User: The target is a glutathione S-transferase from a flowering plant, and the binder is a 64-residue minibinder. Where do they meet?

Target sequence: MAEESVKLLGYWASPFALRVHWALKLKGVLYEYIEEELPNKSTLLLRYNPVHKKIPVLVHNNKPLAESLLIIEYIDEVWKQNPLLPEDPYERAKARFWVKFFDDKCASEIMAAFSSKGKEQEKAAIARENLKTLESALQGKPFFGGETIGFLDIAVGWIGIWARIVEEIVDVNLIDAETMPLLTDWLKKFLEVPIIKASIPPWDKLLEHNKGFHKILTVAST

Starting binder: SDEEEEEEEKKLKKELKKIVKMVKKGKSEEEIIKAMKELKKKSGPSFFYEDVYAFLTNEDFGFF

The predicted pose of the binder on its target:
């Protein structure tokens, strides 16, 4: 019988690659991780994702799949243990709705606060309002997925690191314990779960990395 | 011309790759600022910031 092959093409500072690391680890799936030497994208990456030419890419039995959220849904369908999405179709649709809301309204505004020249506080205020809206999806549960970590949790949880990086670099507030206490408590619990914590990149290295890119943007915008 | 703009864009991307490598190697903020200021002076495009932003977001450098 041919040995199953699972490979993940990623980058250590990518929160989107981190989403896939978390999904695979929560499933207990063994995989080979391939670190891309960005900005020099490998011929392997370009062959496996010729459309967007971006990481992450999951390669399962030599079949490539791109887009972190599509990859996670694929993982959840292939490996049935520890479901990430609920069984009920309506609850599955709601989880997908909130992930789309997060990407479109929360992550985008956090990125805008990082990259904007002189509008950091304005963008941060929008991000905070949208994060308060996302908080409502917890509905008193310990995780967005209920009693256990689910699809929405691993789609969002990276903000517990990357939003704090942005706060430090551009001197804004994004995750505010007083106005979003449930989201703040959730992030503390989520990031301390051992299997989640194990894949988090070192803070100092990530901070230095993002400071460099922020400086590139700052000089470009003068 | 469109052909001249494409060649300038390719040169800009090549120079930006060098500066990104400086960031990854942990070069000081002063060195990065100097390299970017030199590149900006040499650049002709009126959309310099937009080109830099597009490059960073296309190259998967983490949050970008």
């Amino acid at each position: 019988m041919a040995e199953e092959s699972v490979k993940l093409l990623g980058y250590w500072a990518s929160p989107f690659a981190l989403r896939v690391h978390w999904a695979l680890k929560l499933k207990g799936v063994l995989y080979e991780y391939i670190e891309e030497e960005l900005p020099n994208k490998s011929t392997l990456l370009l062959r496996y994702n010729p459309v967007h030419k971006k990481i992450p890419v999951l390669v399962h039995n030599n079949k490539p799949l791109a887009e972190s959220l599509l990859i996670i849904e694929y993982i959840d369908e292939v490996w049935k243990q520890n479901p990430l999405l609920p069984e009920d179709p309506y609850e599955r649709a709601k989880a997908r709705f909130w992930v789309k809301f997060f990407d479109d309204k929360c992550a985008s505004e956090i990125m805008a606060a990082f990259s904007s020249k002189g509008k950091e506080q304005e963008k941060a205020a929008i991000a905070r309002e949208n994060l308060k809206t996302l908080e409502s999806a917890l509905q008193g549960k310990p995780f967005f997925g209920g009693e256990t970590i689910g699809f929405l949790d691993i789609a969002v949880g990276w903000i517990g690191i990357w939003a704090r990086i942005v706060e430090e670099i551009v001197d804004v507030n994004l995750i505010d314990a007083e106005t979003m206490p449930l989201l703040t408590d959730w992030l503390k619990k989520f990031l301390e779960v051992p299997i989640i914590k194990a894949s988090i990149p070192p803070w100092d290295k990530l901070l230095e990395h993002n400071k460099g890119f922020h400086k590139i943007l700052t000089v470009a915008s003068t | 011309s469109d052909e001249e703009e494409e060649e300038e864009e390719k040169k800009l991307k090549k120079e930006l790759k060098k500066i990104v490598k400086m960031v990854k190697k942990g070069k000081s903020e002063e060195e990065i600022i100097k390299a970017m200021k030199e590149l900006k002076k040499k650049s002709g495009p009126s959309f310099f910031y937009e080109d830099v932003y597009a490059f960073l977001t296309n190259e998967d450098f983490g949050f970008f």

Model: The binder's three helices gather around the target's C-terminal helix, near Phe213, Ile216 and Ala220. Its tail reaches between the target loops carrying Leu38 and Lys54 and a hydrophobic patch around Met111 and Trp162. All structures and effects here come from a model's prediction and rating of the interface, not from measurement.

User: What do the binder edits Tyr49His and Phe61Tyr do together?

Model: This mutant underperforms in silico. In helix 3, His49 keeps target Ala220 and Ser221 but loses Leu217 and the hydrogen bond to the Ser115 backbone. In the tail, Tyr61 keeps target Leu38 but loses Pro39, Phe213 and a backbone hydrogen bond to His209. Either edit could be responsible.

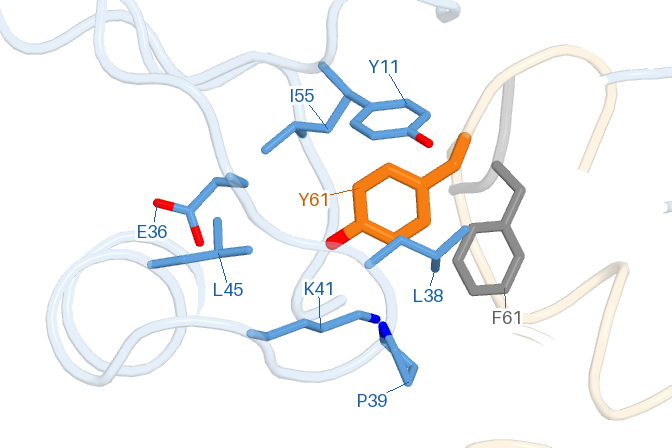
Phe61Tyr, with the old side chain gray, the new one orange, and target residues including Leu38 and Pro39 blue. In every panel, a dashed line is a polar contact in that particular model; the discussion ignores those that don't recur across predictions.

User: And Glu29Arg with Glu59Met?

Model: Predicted binding is sharply reduced. Glu29 in helix 2 originally lies against target Lys215, while Glu59 in helix 3 only grazes Leu38, Pro39 and Lys41. Removing negative charges near lysines may hurt, but the mutant cannot be placed reliably, so its contacts are unknown.

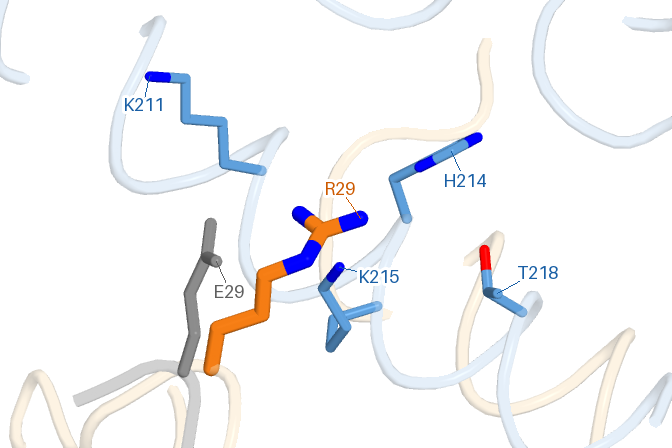
Glu29Arg overlaid on the parent pose, near target Lys211 and Lys215.

User: What about Phe61Tyr alone?

Model: It is disfavored by the calculation. Tyr61 retains the contacts with target Leu38, Pro39, His209 and Phe213, so these do not explain the loss. The added hydroxyl may suit these largely nonpolar surroundings poorly.

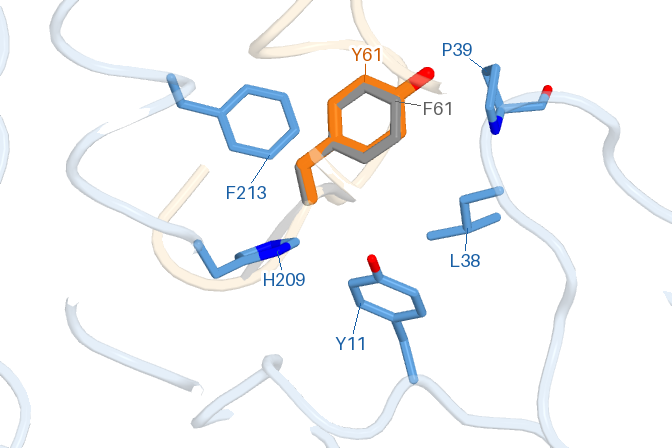
Phe61Tyr among target Leu38, Pro39, His209 and Phe213.

User: How does Met36Lys with Glu59Trp fare?

Model: The modelled interaction gets much weaker, and no dependable pose emerges. Met36 in helix 2 normally covers target Ile216, Val219 and Ala220, a nonpolar surface probably ill suited to a charge. The bulky tryptophan at the lightly engaged position 59 could also contribute.

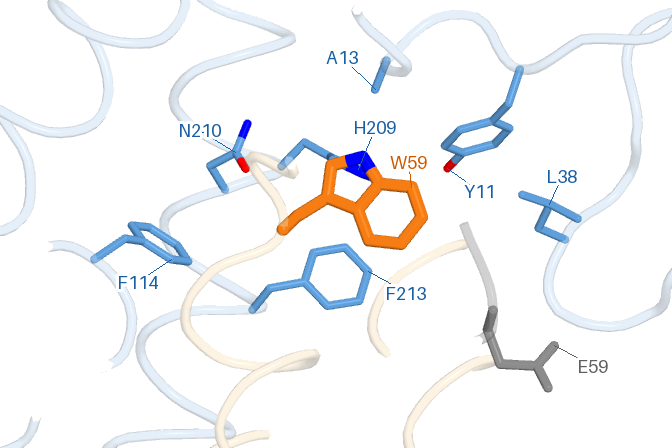
Glu59Trp overlaid on the parent pose, near target Tyr11, Leu38 and Phe213.

User: What happens with Ile19Lys?

Model: It is predicted to impair binding severely. Ile19 in helix 1 rests against target Ile216, whereas the lysine mutant has no trustworthy placement. A charge here probably disrupts hydrophobic packing, at the interface or within the binder.

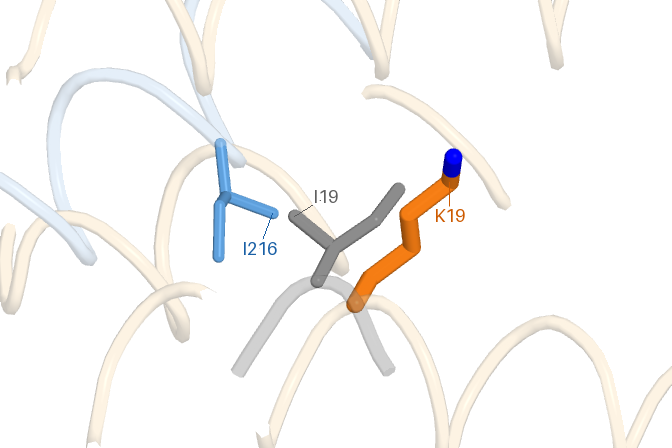
Ile19Lys overlaid on the parent pose, beside target Ile216.

User: And Val20Ile with Asn58Tyr?

Model: Predicted binding is reduced. Position 20 in helix 1 still meets target Pro39 and Phe213, and the backbone at 58, in helix 3, still bonds to target Lys41. Binder Tyr49 loses target Leu217, suggesting a packing shift that either edit might cause.

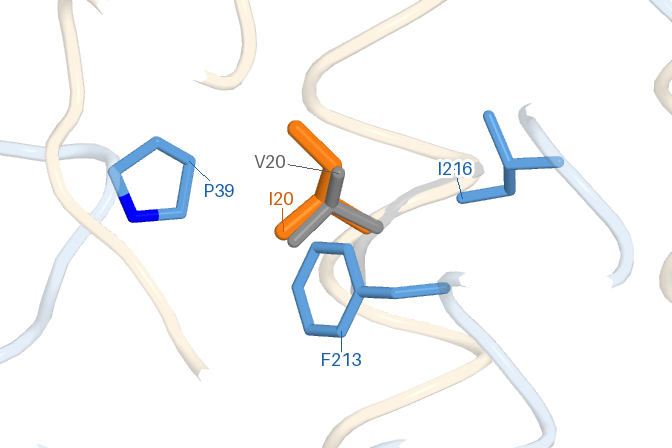
Val20Ile beside target Pro39, Phe213 and Ile216.

User: What does Val52Thr do?

Model: It underperforms badly in silico. Val52 in helix 3 touches target Ala220, but with threonine the binder's placement becomes uncertain. The two side chains are similar in shape, so exchanging a methyl for a polar hydroxyl is the likely problem.

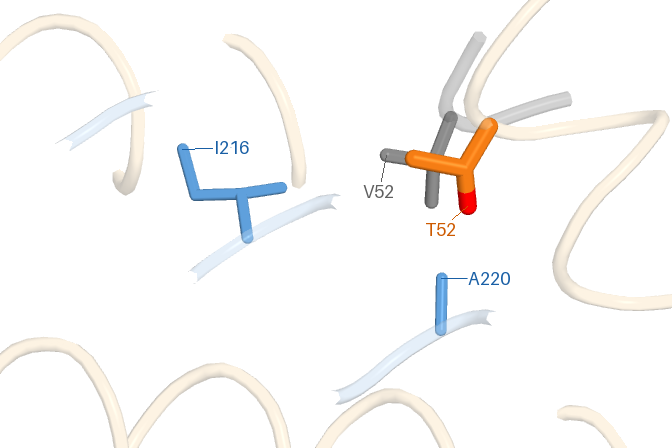
Val52Thr near target Ile216 and Ala220.

User: What about Tyr53Leu?

Model: The modelled interaction gets stronger, and this mutant becomes the parent sequence. Tyr53 in helix 3 touches target Met111, Ser115 and Leu217; leucine keeps the latter two. A smaller aliphatic side chain may fit more comfortably, though the contacts alone do not explain the gain.

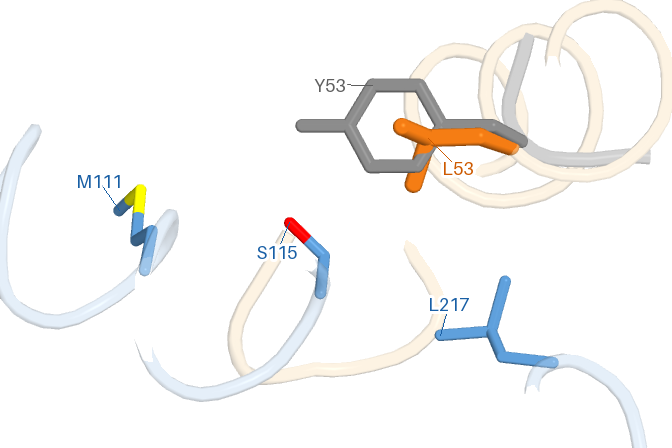
Tyr53Leu beside target Met111, Ser115 and Leu217.

User: And Val52Leu on that parent sequence?

Model: The calculation strongly disfavors it. Valine's contact with target Ala220 gives way to an unreliable pose. Since leucine is nonpolar but larger, this result and the threonine one suggest that both size and polarity are restricted here.

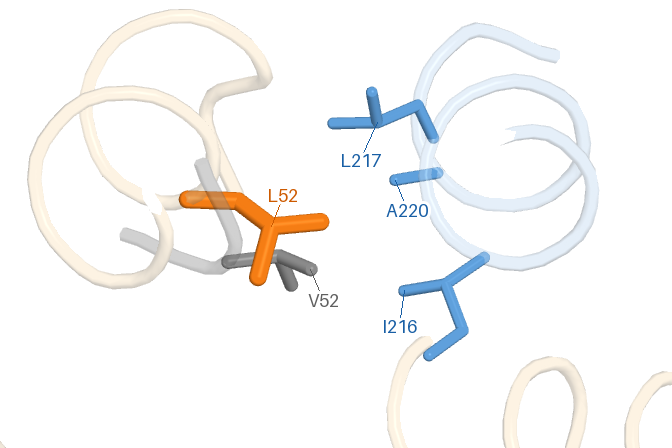
Val52Leu near target Ile216, Leu217 and Ala220.

User: How about Leu53Phe with Gly62Asp?

Model: Predicted binding falls steeply. Phe53 keeps target Ser115 and Leu217. In the tail, Asp62 presses on target Phe16, which glycine only brushes. Binder Asp60 loses target Lys54 and its hydrogen bond to the Ile55 backbone, while the bond to target Lys41 passes from binder Asn58 to Glu59. The tail may be displaced unfavorably despite new contacts with target Ile110 and Ile216, but neither edit is isolated.

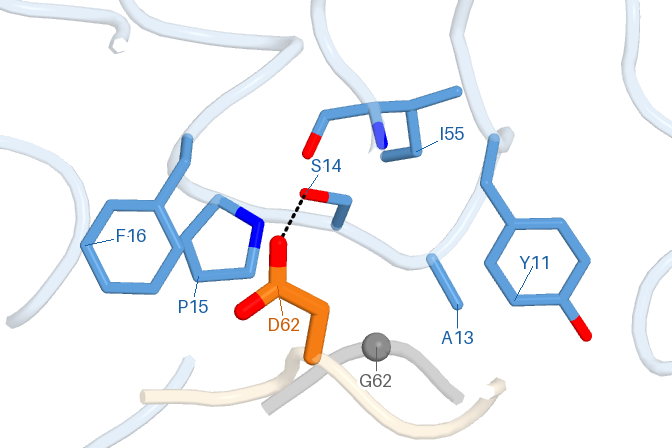
Gly62Asp near target Tyr11, Pro15, Phe16 and Ile55.

User: What do Ile33Glu and Gly62Leu do?

Model: They are predicted to improve binding, and both join Leu53 in the parent sequence. Glu33 in helix 2 keeps isoleucine's contacts with target Lys215 and Val219, adding a complementary charge near the lysine. Leu62 reaches target Met111, a hydrophobic contact that glycine lacks. Binder Thr57 gains a backbone hydrogen bond to target Lys54 and Phe61 gains target Tyr11, though Phe64 loses target Phe114. Either edit or both could supply the benefit.

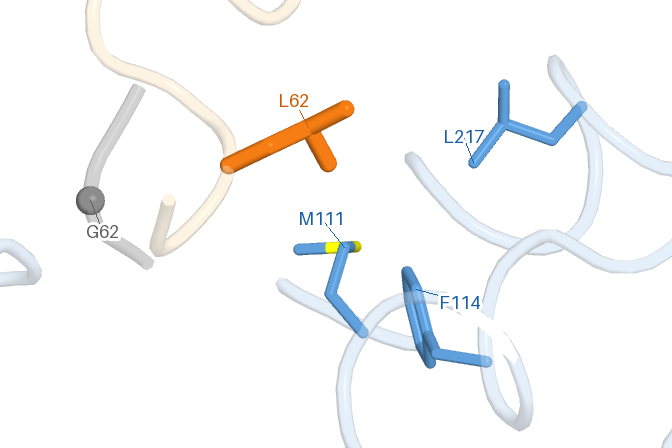
Gly62Leu, with the old binder overlaid on the new pose, near target Met111, Phe114 and Leu217.

User: And Asn58Asp?

Model: Predicted binding is essentially unchanged, so the parent sequence stays. The hydrogen bond to target Lys41 survives, presumably because it uses the binder's backbone. Binder Asp60 gains a salt bridge to that lysine without evident benefit.

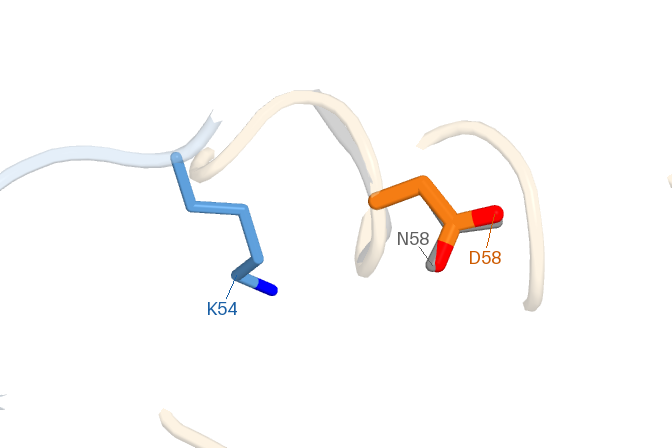
Asn58Asp beside target Lys54.

User: What about Glu29Leu with Phe63Pro?

Model: This mutant performs about equally in silico and is not kept. Leu29 retains target Lys215 and adds Lys211. Phe63 nestles among target Pro15, Ile110, Met111, Trp158, Trp162 and Val166, a pocket that proline hardly reaches. Binder Phe64 picks up target Trp158, which may compensate, as may Leu29.

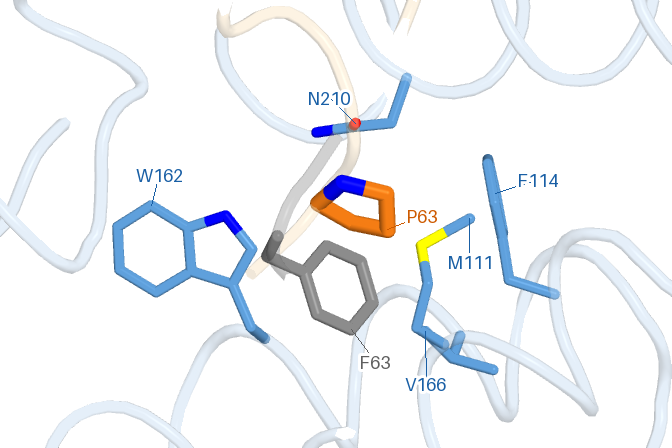
Phe63Pro, with the old binder overlaid on the new pose, near target Met111, Trp162 and Val166.

User: How does Glu29Arg fare alone?

Model: The modelled interaction gets weaker. Arginine still touches target Lys215 but brings positive charge close to it and Lys211, so repulsion is a plausible cause. Binder Lys24 also loses its packing against target Tyr11 and Leu38, and Thr57 its bond to target Lys54, although positions 59, 60 and 62 gain contacts.

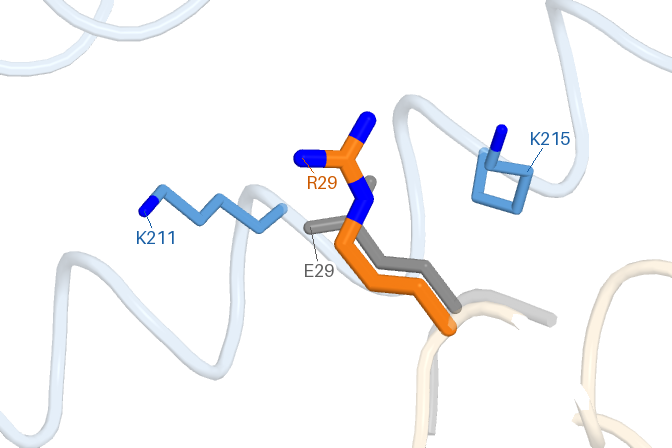
Glu29Arg beside target Lys211 and Lys215.

User: And Glu29Leu with Phe61Tyr?

Model: The pair is predicted to impair binding. Leu29 again adds target Lys211, while Tyr61 loses target Tyr11 and binder Phe63 loses target Ile110. Tyrosine is the likelier cause, given its earlier result alone.

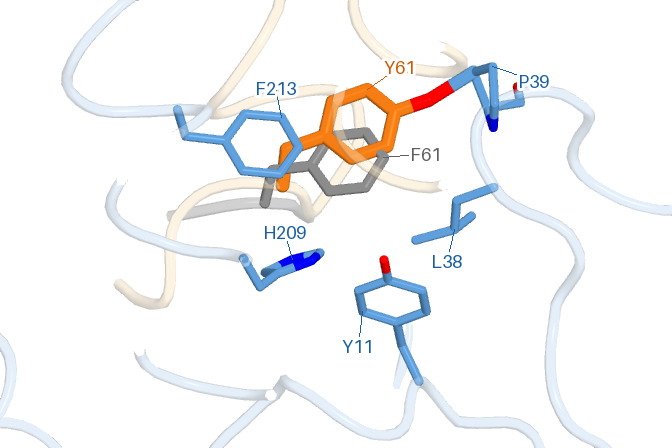
Phe61Tyr near target Tyr11, Leu38, Pro39 and Phe213.

User: What about Phe48Met with Phe61Tyr?

Model: The calculation has no real preference, and the parent sequence stays. Met48 in helix 3 gives up phenylalanine's contact with target Ala220, which binder Phe47 takes over. Tyr61 again loses target Tyr11, and hydrogen bonds to target Ala220 and Lys54 disappear. Repacking around position 48 may offset these losses, but the contacts do not settle it.

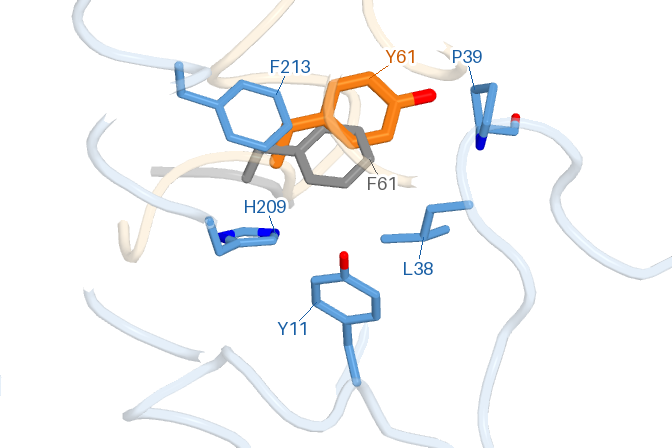
Phe61Tyr among target Tyr11, Leu38, His209 and Phe213.

User: What does Met36Leu do?

Model: Predicted binding is greatly reduced. Leucine keeps target Ile216 and Val219 but loses Ala220, and a new salt bridge from binder Glu33 to target Lys215 does not rescue it. Methionine's long, unbranched, uncharged side chain seems to fit where neither leucine nor lysine does.

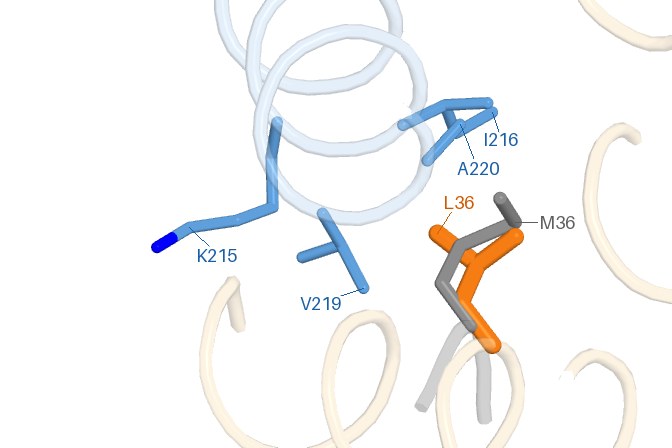
Met36Leu beside target Lys215, Ile216, Val219 and Ala220.

User: Which design comes out best, and what does this target want?

Model: The design carrying Ile33Glu, Tyr53Leu and Gly62Leu far outperforms the start in silico, with a confidently predicted interface.

Final binder: SDEEEEEEEKKLKKELKKIVKMVKKGKSEEEIEKAMKELKKKSGPSFFYEDVLAFLTNEDFLFF

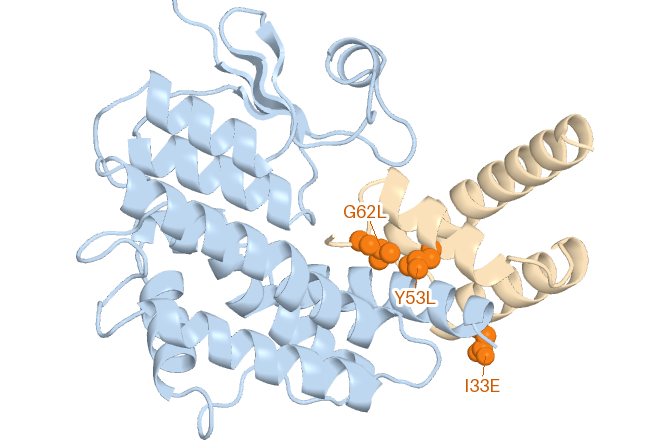
The final complex, with the target pale blue, the binder pale orange, and the side chains from Ile33Glu, Tyr53Leu and Gly62Leu as orange spheres.

The predictions favor closely fitted nonpolar side chains against target Ile216, Val219 and Ala220: binder Ile19, Met36 and Val52. Charge at 19, branching at 36, and added polarity or bulk at 52 all appear very costly. Leucine is preferred to tyrosine at 53, beside target Leu217.

Near target Lys211 and Lys215, the best design has glutamates at 29 and 33, and arginine at 29 is disfavored. In the tail, the predictions generally favor phenylalanine over tyrosine at 61. They also point to leucine rather than aspartate at 62, though the evidence for 33 and 62 comes only from paired edits. Binder Phe63 has extensive contacts yet is replaceable in one paired mutant, so the computed priority is to preserve the fit along the target's C-terminal helix.